# Designing a minibinder against a PPOX class F420-dependent oxidoreductase

How can one small protein fit a surface that is part oily and part charged? Our site on this oxidoreductase from Actinomycetota combines a helix rich in nonpolar side chains with strands and loops that present backbone groups and charges. Burying nonpolar surface is generally favorable, but polar groups stripped of water need new partners.

Target sequence: MNTQITDAKYVSLVTFRRSGDRVPTAVWFTKFGDAANTYCVITETNAGKVKRIRKNPKIEIQVCDIKRKVNSNATTYPGVARLVTGSEAIAVRKAIAKRYGITYKIFSIYNTIGSVLKRRNSQPETNIIFTLND

Starting binder, 76 residues in three helices: SEEEELEEFEKLMEEPLKELVKENYNEDRLEGLKVQFESDIDDVEDYEKKRFKIALKVLKKELKKAKKEKKKKKNQ

Co-folded model of the target and the binder:
């Protein structure tokens, strides 16, 4: 597996619609735990990528620039993702905070305020762990 | 109404995002957050998209204020 993605600040996380259409989204990520090729992503719990992973755990990773989308010739790293909640979601948040500081809190603020205005319970914090294929 | 809810959402987002930007002013990290939000706008449903756009608007406003304040202090 190519380790060049560990030097990247951002990646394009590709998830798939039921139709098979690729949906790329730029994400923050960092290594997760001690397992090889395993990474995590903090995300908005109601984002489309969360819904897509719930139905199809297949993902692809491509390196991207901070302000640019992935160019068509970028290397594609296939993998699988899983959604995590509870203590594992908290562990993801802590790993992201270690690399990127506390700016991750915008997702918590967004979700909490949105839930308060709709007078509904907050959704469980749901984050992503992915492992790239060897 | 939807319009009133979105106006209230904007109002409620202002102070927490102001504090987040102030406590964590790091241009690269905050720019990355903008990129992720911009990437997700087309990935969410219509009402959620409107909320994402508002959150992004408030974030951009607070970043502009913080950047001006930093330059003002440095130039004085």
């Amino acid at each position: 597996m190519n380790t060049q993605i560990t030097d990247a600040k951002y990646v394009s996380l590709v998830t798939f619609r039921r139709s098979g259409d690729r949906v790329p989204t730029a994400v923050w990520f960092t290594k997760f735990g001690d397992a090889a090729n395993t990474y995590c992503v903090i995300t908005e719990t109601n984002a489309g990528k969360v819904k897509r992973i719930r139905k199809n755990p297949k993902i692809e990773i491509q390196v991207c620039d901070i302000k640019r989308k992935v160019n068509s010739n970028a290397t594609t790293y296939p993998g699988v993702a899983r959604l995590v909640t509870g203590s594992e979601a908290i562990a993801v948040r802590k790993a992201i905070a270690k690399r990127y500081g506390i700016t991750y809190k915008i997702f918590s603020i967004y979700n909490t305020i949105g839930s308060v205005l709709k007078r509904r319970n907050s959704q469980p914090e749901t984050n992503i762990i992915f492992t790239l294929n060897d | 109404s939807e319009e009133e809810e979105l106006e209230e959402f904007e109002k409620l987002m202002e102070e927490p995002l102001k504090e987040l930007v102030k406590e964590n002013y790091n241009e690269d990290r905050l720019e990355g957050l903008k990129v992720q939000f911009e990437s997700d706008i087309d990935d969410v449903e219509d009402y959620e998209k409107k909320r994402f756009k508002i959150a992004l608007k408030v974030l951009k406003k607070e970043l502009k204020k913080a950047k001006k304040e930093k330059k003002k202090k440095k130039n004085q």

All structures here are models, and each verdict on binding is a prediction drawn from them, not a measurement.

At the start, the binder's first helix lies along target Ile106, Ile109, Ile113 and Leu117. Its second runs past target Trp28 and Phe107 toward Lys49, and its third meets target Tyr110 and Glu44. Each step mutates the current lead, the best design so far, and is judged against it.

## Step 1: Glu48Lys

This charge reversal in the third helix is predicted to be harmful. Binder Glu48 hydrogen-bonds to target Tyr110 but sits near the like-charged Glu44. Lysine forms a salt bridge with Glu44 instead, yet the binder shifts, and its first helix loses contacts with target Tyr110, Leu117 and Lys118. Those losses may outweigh the new charge pair. The starting design remains the lead.

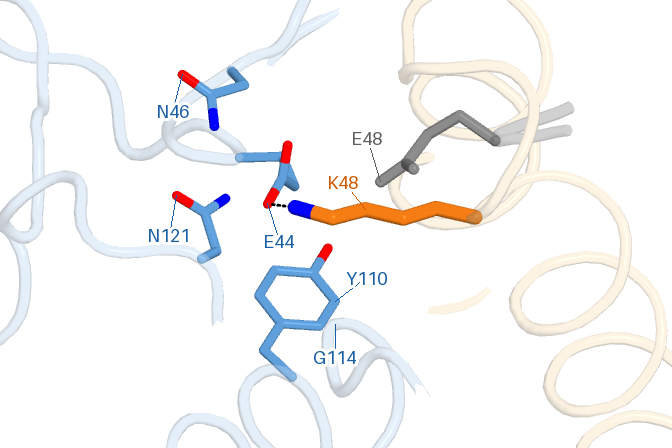
Glu48Lys near target Glu44 and Tyr110, with the old side chain gray, the new one orange and target residues blue, as in all close-ups. Throughout, dashed lines are the polar contacts of just the one model drawn; the description keeps to bonds found in a majority of the models.

## Step 2: Leu12Tyr/Ala55Phe

The pair is predicted to be harmless, with no real gain. In the first helix, tyrosine keeps the leucine's contact with target Ile113 but lets go of Leu117. In the third, phenylalanine touches target Tyr110, as alanine does, and also reaches Ile106. The changes may cancel, or each may matter little. Neither is kept.

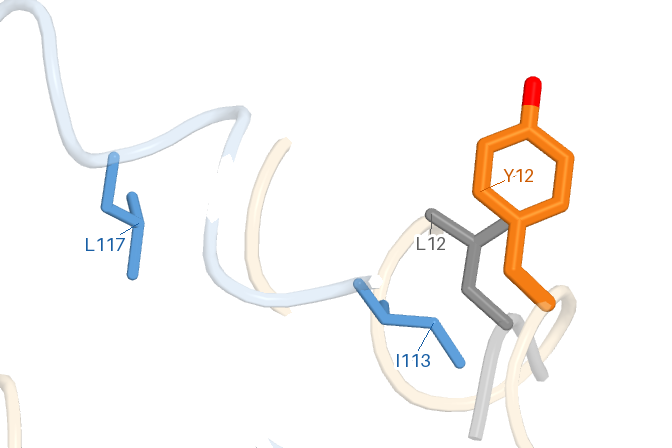
Leu12Tyr beside target Ile113 and Leu117.

## Step 3: Arg29Leu/Lys70Gln

Together these mutations are predicted to boost binding greatly. Binder Arg29, in the second helix, rests on target Tyr100 and hydrogen-bonds to its backbone. Leucine instead nestles against target Ile102, Thr103 and Ile106, a largely nonpolar patch that suits an uncharged side chain. Position 70, in the third helix, makes no lasting contact before or after. Leu29 is therefore the likelier cause, though it is not tested alone. Both enter the current lead.

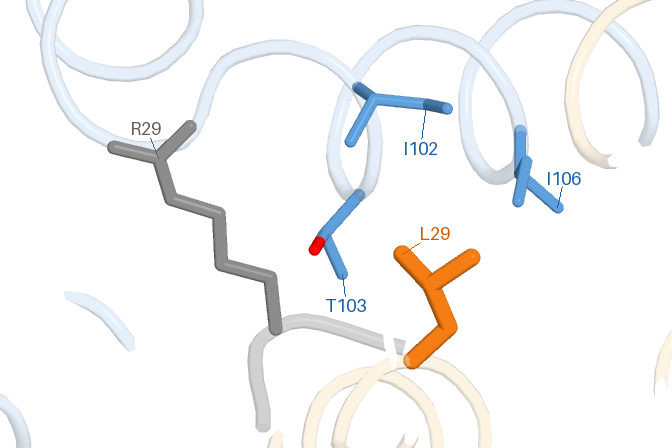
Arg29Leu with target Ile102, Thr103 and Ile106, the old binder superimposed on the new pose.

## Step 4: Gly32Leu/Asp40Leu

Two new leucines in the second helix are predicted to diminish binding. Binder position 32 keeps its backbone hydrogen bond to target Trp28 and adds contacts with Tyr10 and Thr103. Position 40 trades a salt bridge with target Lys49 for contact with Glu44 and Phe107. Crowding at the former glycine or the missing charge pair could be responsible. The lead stands.

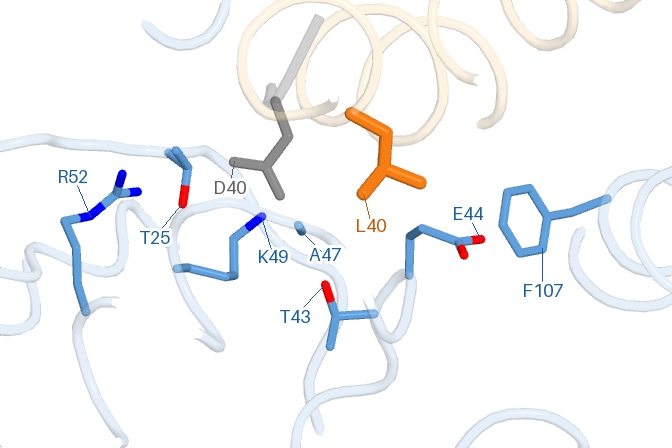
Asp40Leu among target Glu44, Lys49 and Phe107.

## Step 5: Glu48Ala

Trimming this side chain is predicted to be harmless, leaving binding about level. In the current lead, binder Glu48 only grazes target Tyr110, and alanine does the same. The acid seems dispensable, which suggests that the setback in step 1 owes more to adding lysine than to removing glutamate. The lead keeps Glu48.

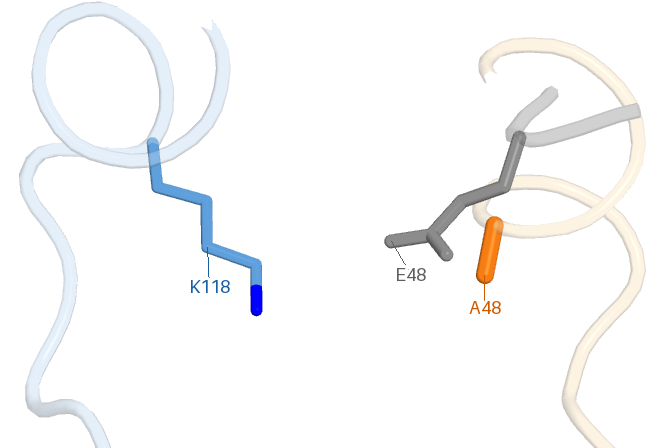
Glu48Ala with target Lys118.

## Step 6: Ala55Leu

Binding is predicted to stay about the same. Like phenylalanine in step 2, leucine extends this third-helix position from target Tyr110 to Ile106. There appears to be room for a larger nonpolar group, but a new contact does not guarantee an improvement. Ala55 stays.

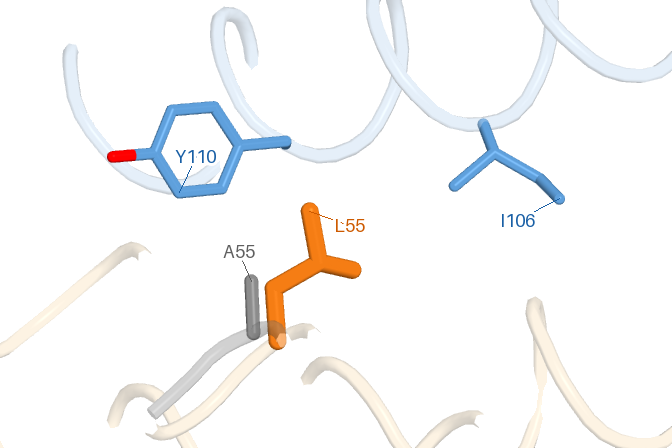
Ala55Leu against target Ile106 and Tyr110.

## Step 7: Pro16Val

Replacing the proline in the first helix is predicted to be helpful. Both residues lie against target Ile109, and binder Leu20 even loses touch with target Ile106, so the contacts do not explain the gain. Proline lacks the amide hydrogen needed for a helical hydrogen bond, and valine may steady the helix while keeping this face nonpolar. Val16 joins the lead.

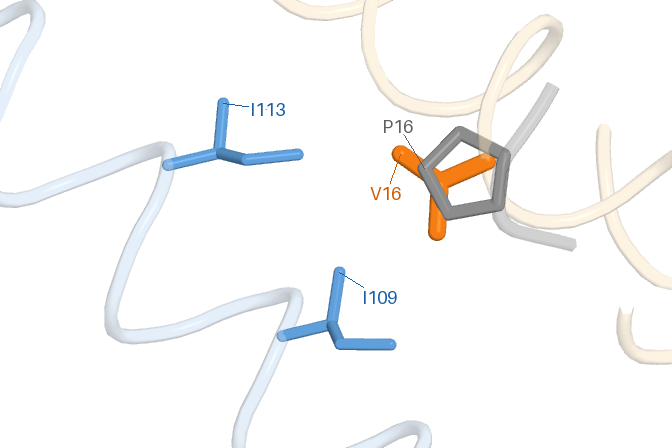
Pro16Val beside target Ile109 and Ile113.

## Step 8: Gly32Trp

This mutation is predicted to diminish binding severely. Binder Gly32 brings the second helix close enough for a backbone hydrogen bond to target Trp28. Tryptophan loses that bond and presses against target Trp28, Ile42 and Tyr110. The whole binder shifts, rearranging the first helix's contacts. Read with step 4, this suggests that bulk fits poorly here. Glycine is retained.

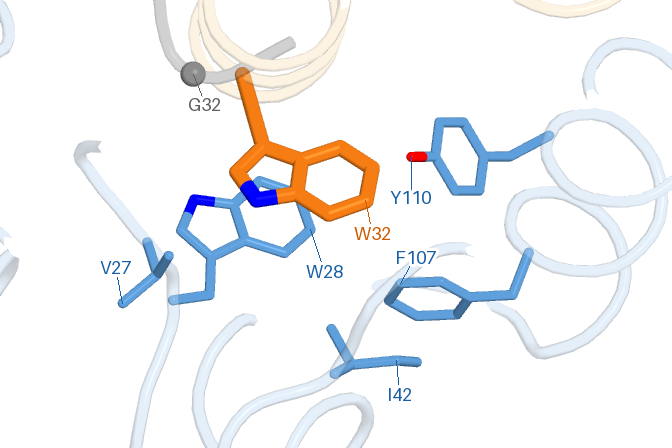
Gly32Trp among target Trp28, Ile42 and Tyr110, the old binder superimposed on the new pose.

## Step 9: Asp43Gln

The change is predicted to be very harmful. Binder Asp43, in the loop after the second helix, touches target Gly48 and forms a salt bridge with target Arg52. With glutamine, the model finds no reliable placement for the binder, so new contacts cannot be read. Losing a charge that may anchor the loop is a plausible cause. The lead is unchanged.

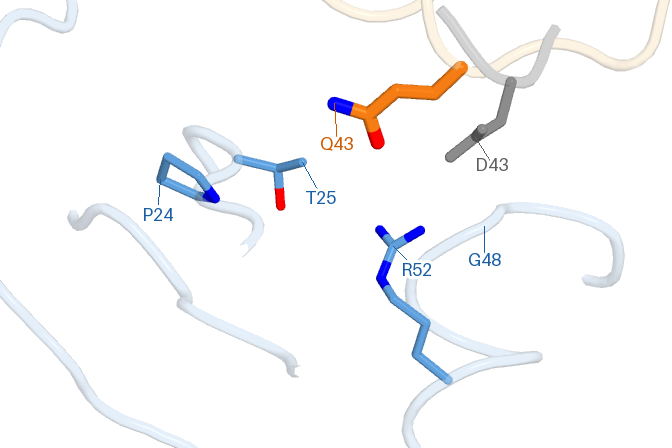
Asp43Gln near target Gly48 and Arg52.

## Step 10: Val16Ser/Leu29Gln

A steep fall in binding is predicted for this pair. Binder Ser16 still touches target Ile109, though with less nonpolar surface. Gln29 makes a backbone hydrogen bond to target Thr103 but gives up leucine's packing on Ile102, Thr103 and Ile106. Polar groups probably suit these oily patches poorly, although the blame cannot be divided. Val16 and Leu29 remain.

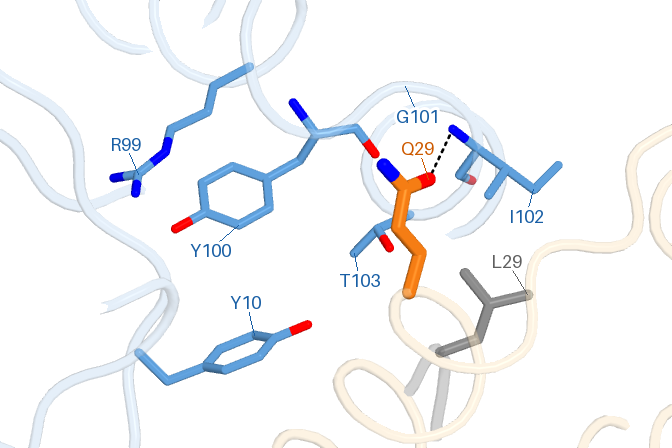
Leu29Gln near target Tyr100, Ile102 and Thr103, the old binder superimposed on the new pose.

## Step 11: Glu38Gln

Swapping acid for amide is predicted to be strongly harmful. Binder Glu38, in the second helix, forms a salt bridge with target Arg68, which glutamine merely brushes. Binder Leu17 and Leu20 also lose their hold on the target helix. Since the two side chains are similar in shape, charge is probably what matters. The mutation is dropped.

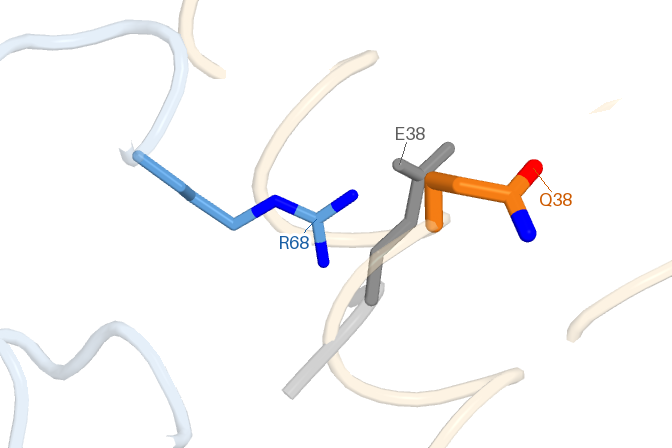
Glu38Gln facing target Arg68.

## Step 12: Asp40Tyr

Tyrosine here is predicted to diminish binding. In the current lead, binder Asp40 forms salt bridges with target Lys49 and Arg52. Tyrosine turns toward target Thr43, Glu44 and Phe107 and hydrogen-bonds to the backbone of Ile42. As with leucine in step 4, new packing does not seem to repay the loss of an acid beside these basic residues. Asp40 stays.

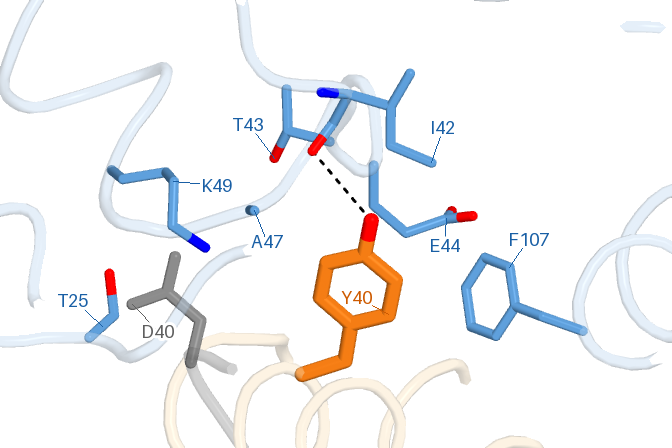
Asp40Tyr with target Ile42, Glu44, Lys49 and Phe107.

## Step 13: Phe9Thr/Val35Leu

This combination is predicted to be highly harmful. Binder Phe9, in the first helix, covers target Tyr110, Ile113, Gly114 and Leu117. Val35, in the second, fits among target Tyr10, Ala26, Val27, Trp28, Ile66 and Arg68. The mutant has no dependable modeled position. Threonine may cover too little, or leucine may overfill a snug space. Neither is carried forward.

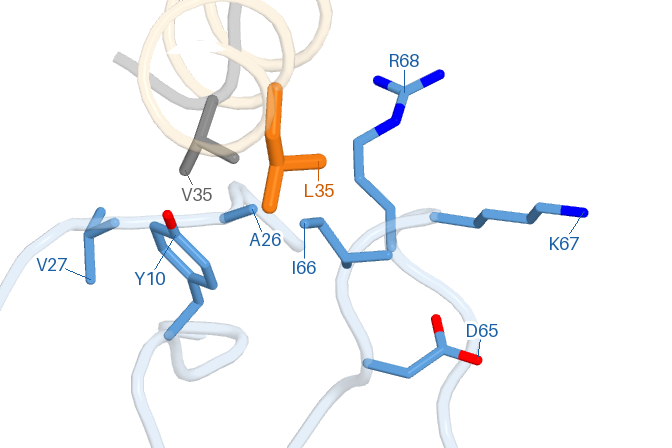
Val35Leu surrounded by target Tyr10, Ala26, Val27, Ile66 and Arg68.

## Step 14: Phe37Tyr

Adding a hydroxyl group is predicted to diminish binding. Binder Phe37, in the second helix, sits against the rings of target Phe107 and Tyr110. Tyrosine loses Phe107 and only skims Tyr110 and Glu44. The hydroxyl may be costly to bury, drawing the ring out of its seat. The lead keeps phenylalanine.

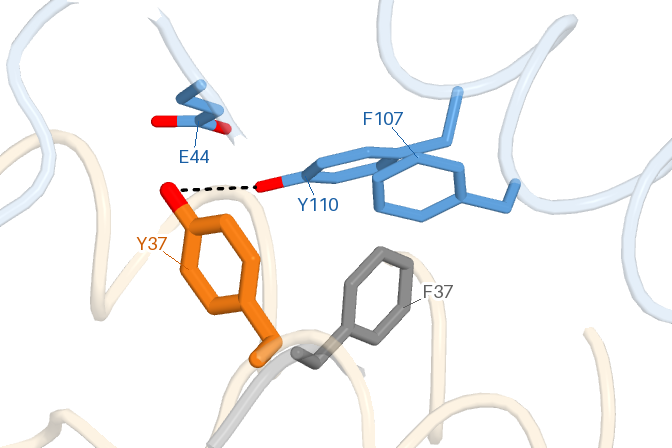
Phe37Tyr near target Glu44, Phe107 and Tyr110.

## Step 15: Phe52Arg

This third-helix mutation is predicted to boost binding. In the current lead, binder Phe52 leans on target Tyr110. Arginine preserves that contact and adds a salt bridge with target Glu44, probably because its long side chain can lie along a ring while its tip reaches the acid. Lysine at position 48 also reaches Glu44, but with a shift of the binder, so where the charge comes from seems to matter. Binder Arg52 enters the lead.

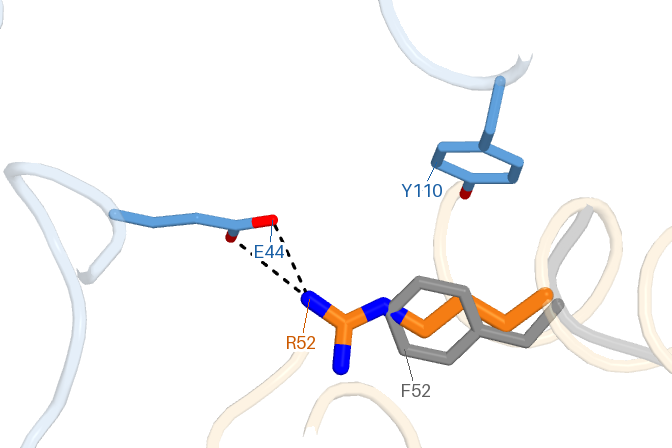
Phe52Arg with target Glu44 and Tyr110.

## Step 16: Ser39Ala

Removing this hydroxyl is predicted to be harmless, though no improvement. Binder Ser39, in the second helix, touches target Thr25 and Ala26 and hydrogen-bonds to the Ala26 backbone. Alanine loses the bond and hardly meets either residue. The bond may be worth little, or a new salt bridge from binder Glu31 to target Arg68 may compensate. Ser39 is retained.

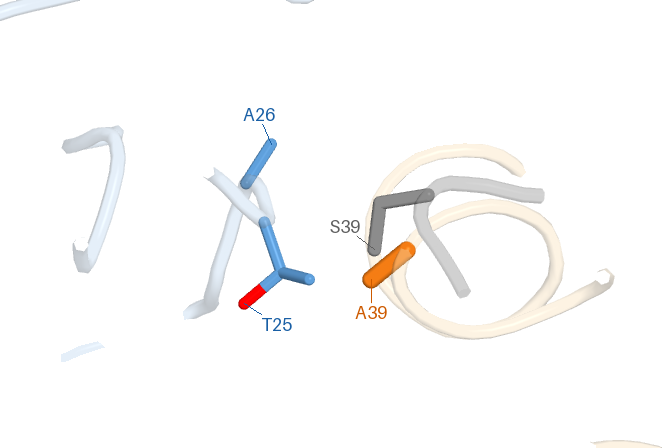
Ser39Ala beside target Thr25 and Ala26.

## Step 17: Phe9Ile/Leu20Phe

These first-helix mutations are together predicted to be harmful. Binder Ile9 holds target Ile113 and Leu117 but loses Tyr110, as does nearby binder Met13. Phe20 keeps leucine's contacts with target Ile102 and Lys105 and adds Ile106 and Ile109. Uncovering Tyr110 may cost more than this packing returns, though neither mutation is isolated. The lead stands.

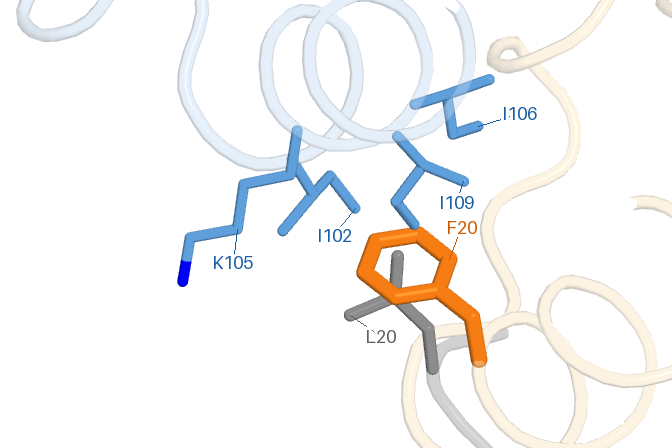
Leu20Phe against target Ile102, Lys105, Ile106 and Ile109.

## Step 18: Leu33Tyr/Tyr47Leu

The pair is predicted to diminish binding sharply. Binder Leu33, in the second helix, rests on target Phe107, whereas tyrosine moves to Ile106. Binder Met13 and Leu59 lose target Tyr110 and Ile106, respectively. Position 47, in the third helix, has no lasting target contact in either form. A poor fit for the larger Tyr33 is plausible, but an effect of Leu47 on the fold cannot be excluded. Both are discarded.

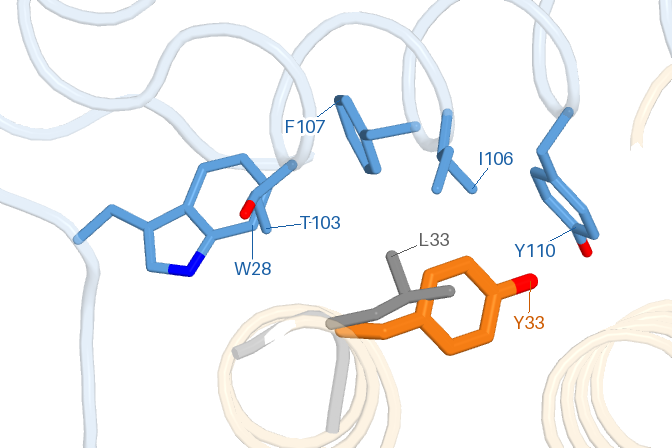
Leu33Tyr among target Ile106, Phe107 and Tyr110.

## Step 19: Leu12Trp/Ser39Ile

Enlarging both residues is predicted to be harmful. Binder Trp12 keeps target Ile113 and Leu117 and adds Val116, while binder Met13 loses target Tyr110. Ile39 gives up the hydrogen bond to target Ala26 and only brushes Thr25 and Lys49. Alanine sheds that bond without penalty in step 16, so bulk at one position or both is the likelier problem. Neither mutation is kept.

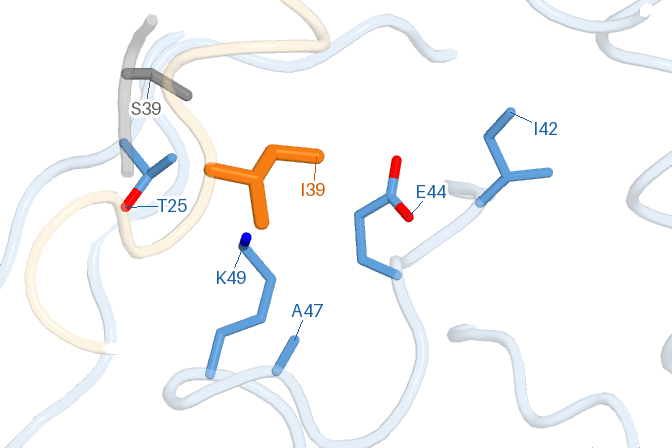
Ser39Ile near target Thr25 and Lys49, the old binder superimposed on the new pose.

## The resulting design

The best design is the lead from step 15, carrying Pro16Val/Arg29Leu/Phe52Arg/Lys70Gln. It is predicted to bind far better than the start, and its interface is modeled with confidence.

Final binder sequence: SEEEELEEFEKLMEEVLKELVKENYNEDLLEGLKVQFESDIDDVEDYEKKRRKIALKVLKKELKKAKKEQKKKKNQ

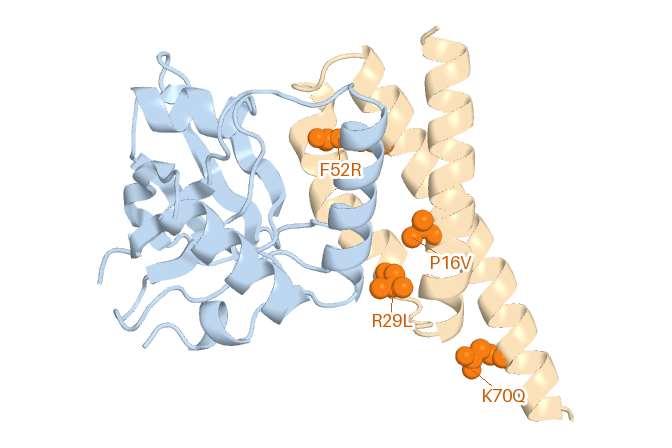
The whole final complex, with the target pale blue, the binder pale orange and the side chains that differ from the start as orange spheres.

## What this target wants from a binder

The predictions favor nonpolar side chains along the target helix from Ile102 to Leu117. Binder Val16 meets target Ile109, Leu29 meets Ile102, Thr103 and Ile106, and Phe37 meets Phe107 and Tyr110. Binder Phe9, Leu33 and Val35 also look worth preserving, although the evidence for them, as for Leu29, comes from paired mutations.

Around this core, the predictions favor matched charges: acids at binder positions 38, 40 and 43 facing target Arg68, Lys49 and Arg52, respectively, and arginine at binder position 52 facing target Glu44. Glycine suits binder position 32, where the backbone approaches target Trp28, and position 39 accepts serine or alanine. Alanine at 48 and leucine at 55 are tolerated without gain.

The models argue against removing the acids at 38, 40 and 43, adding bulk at 32, placing lysine at 48, or making the nonpolar contacts polar. Larger side chains often touch more of this target without improving predicted binding, so each new contact must be weighed against what it displaces.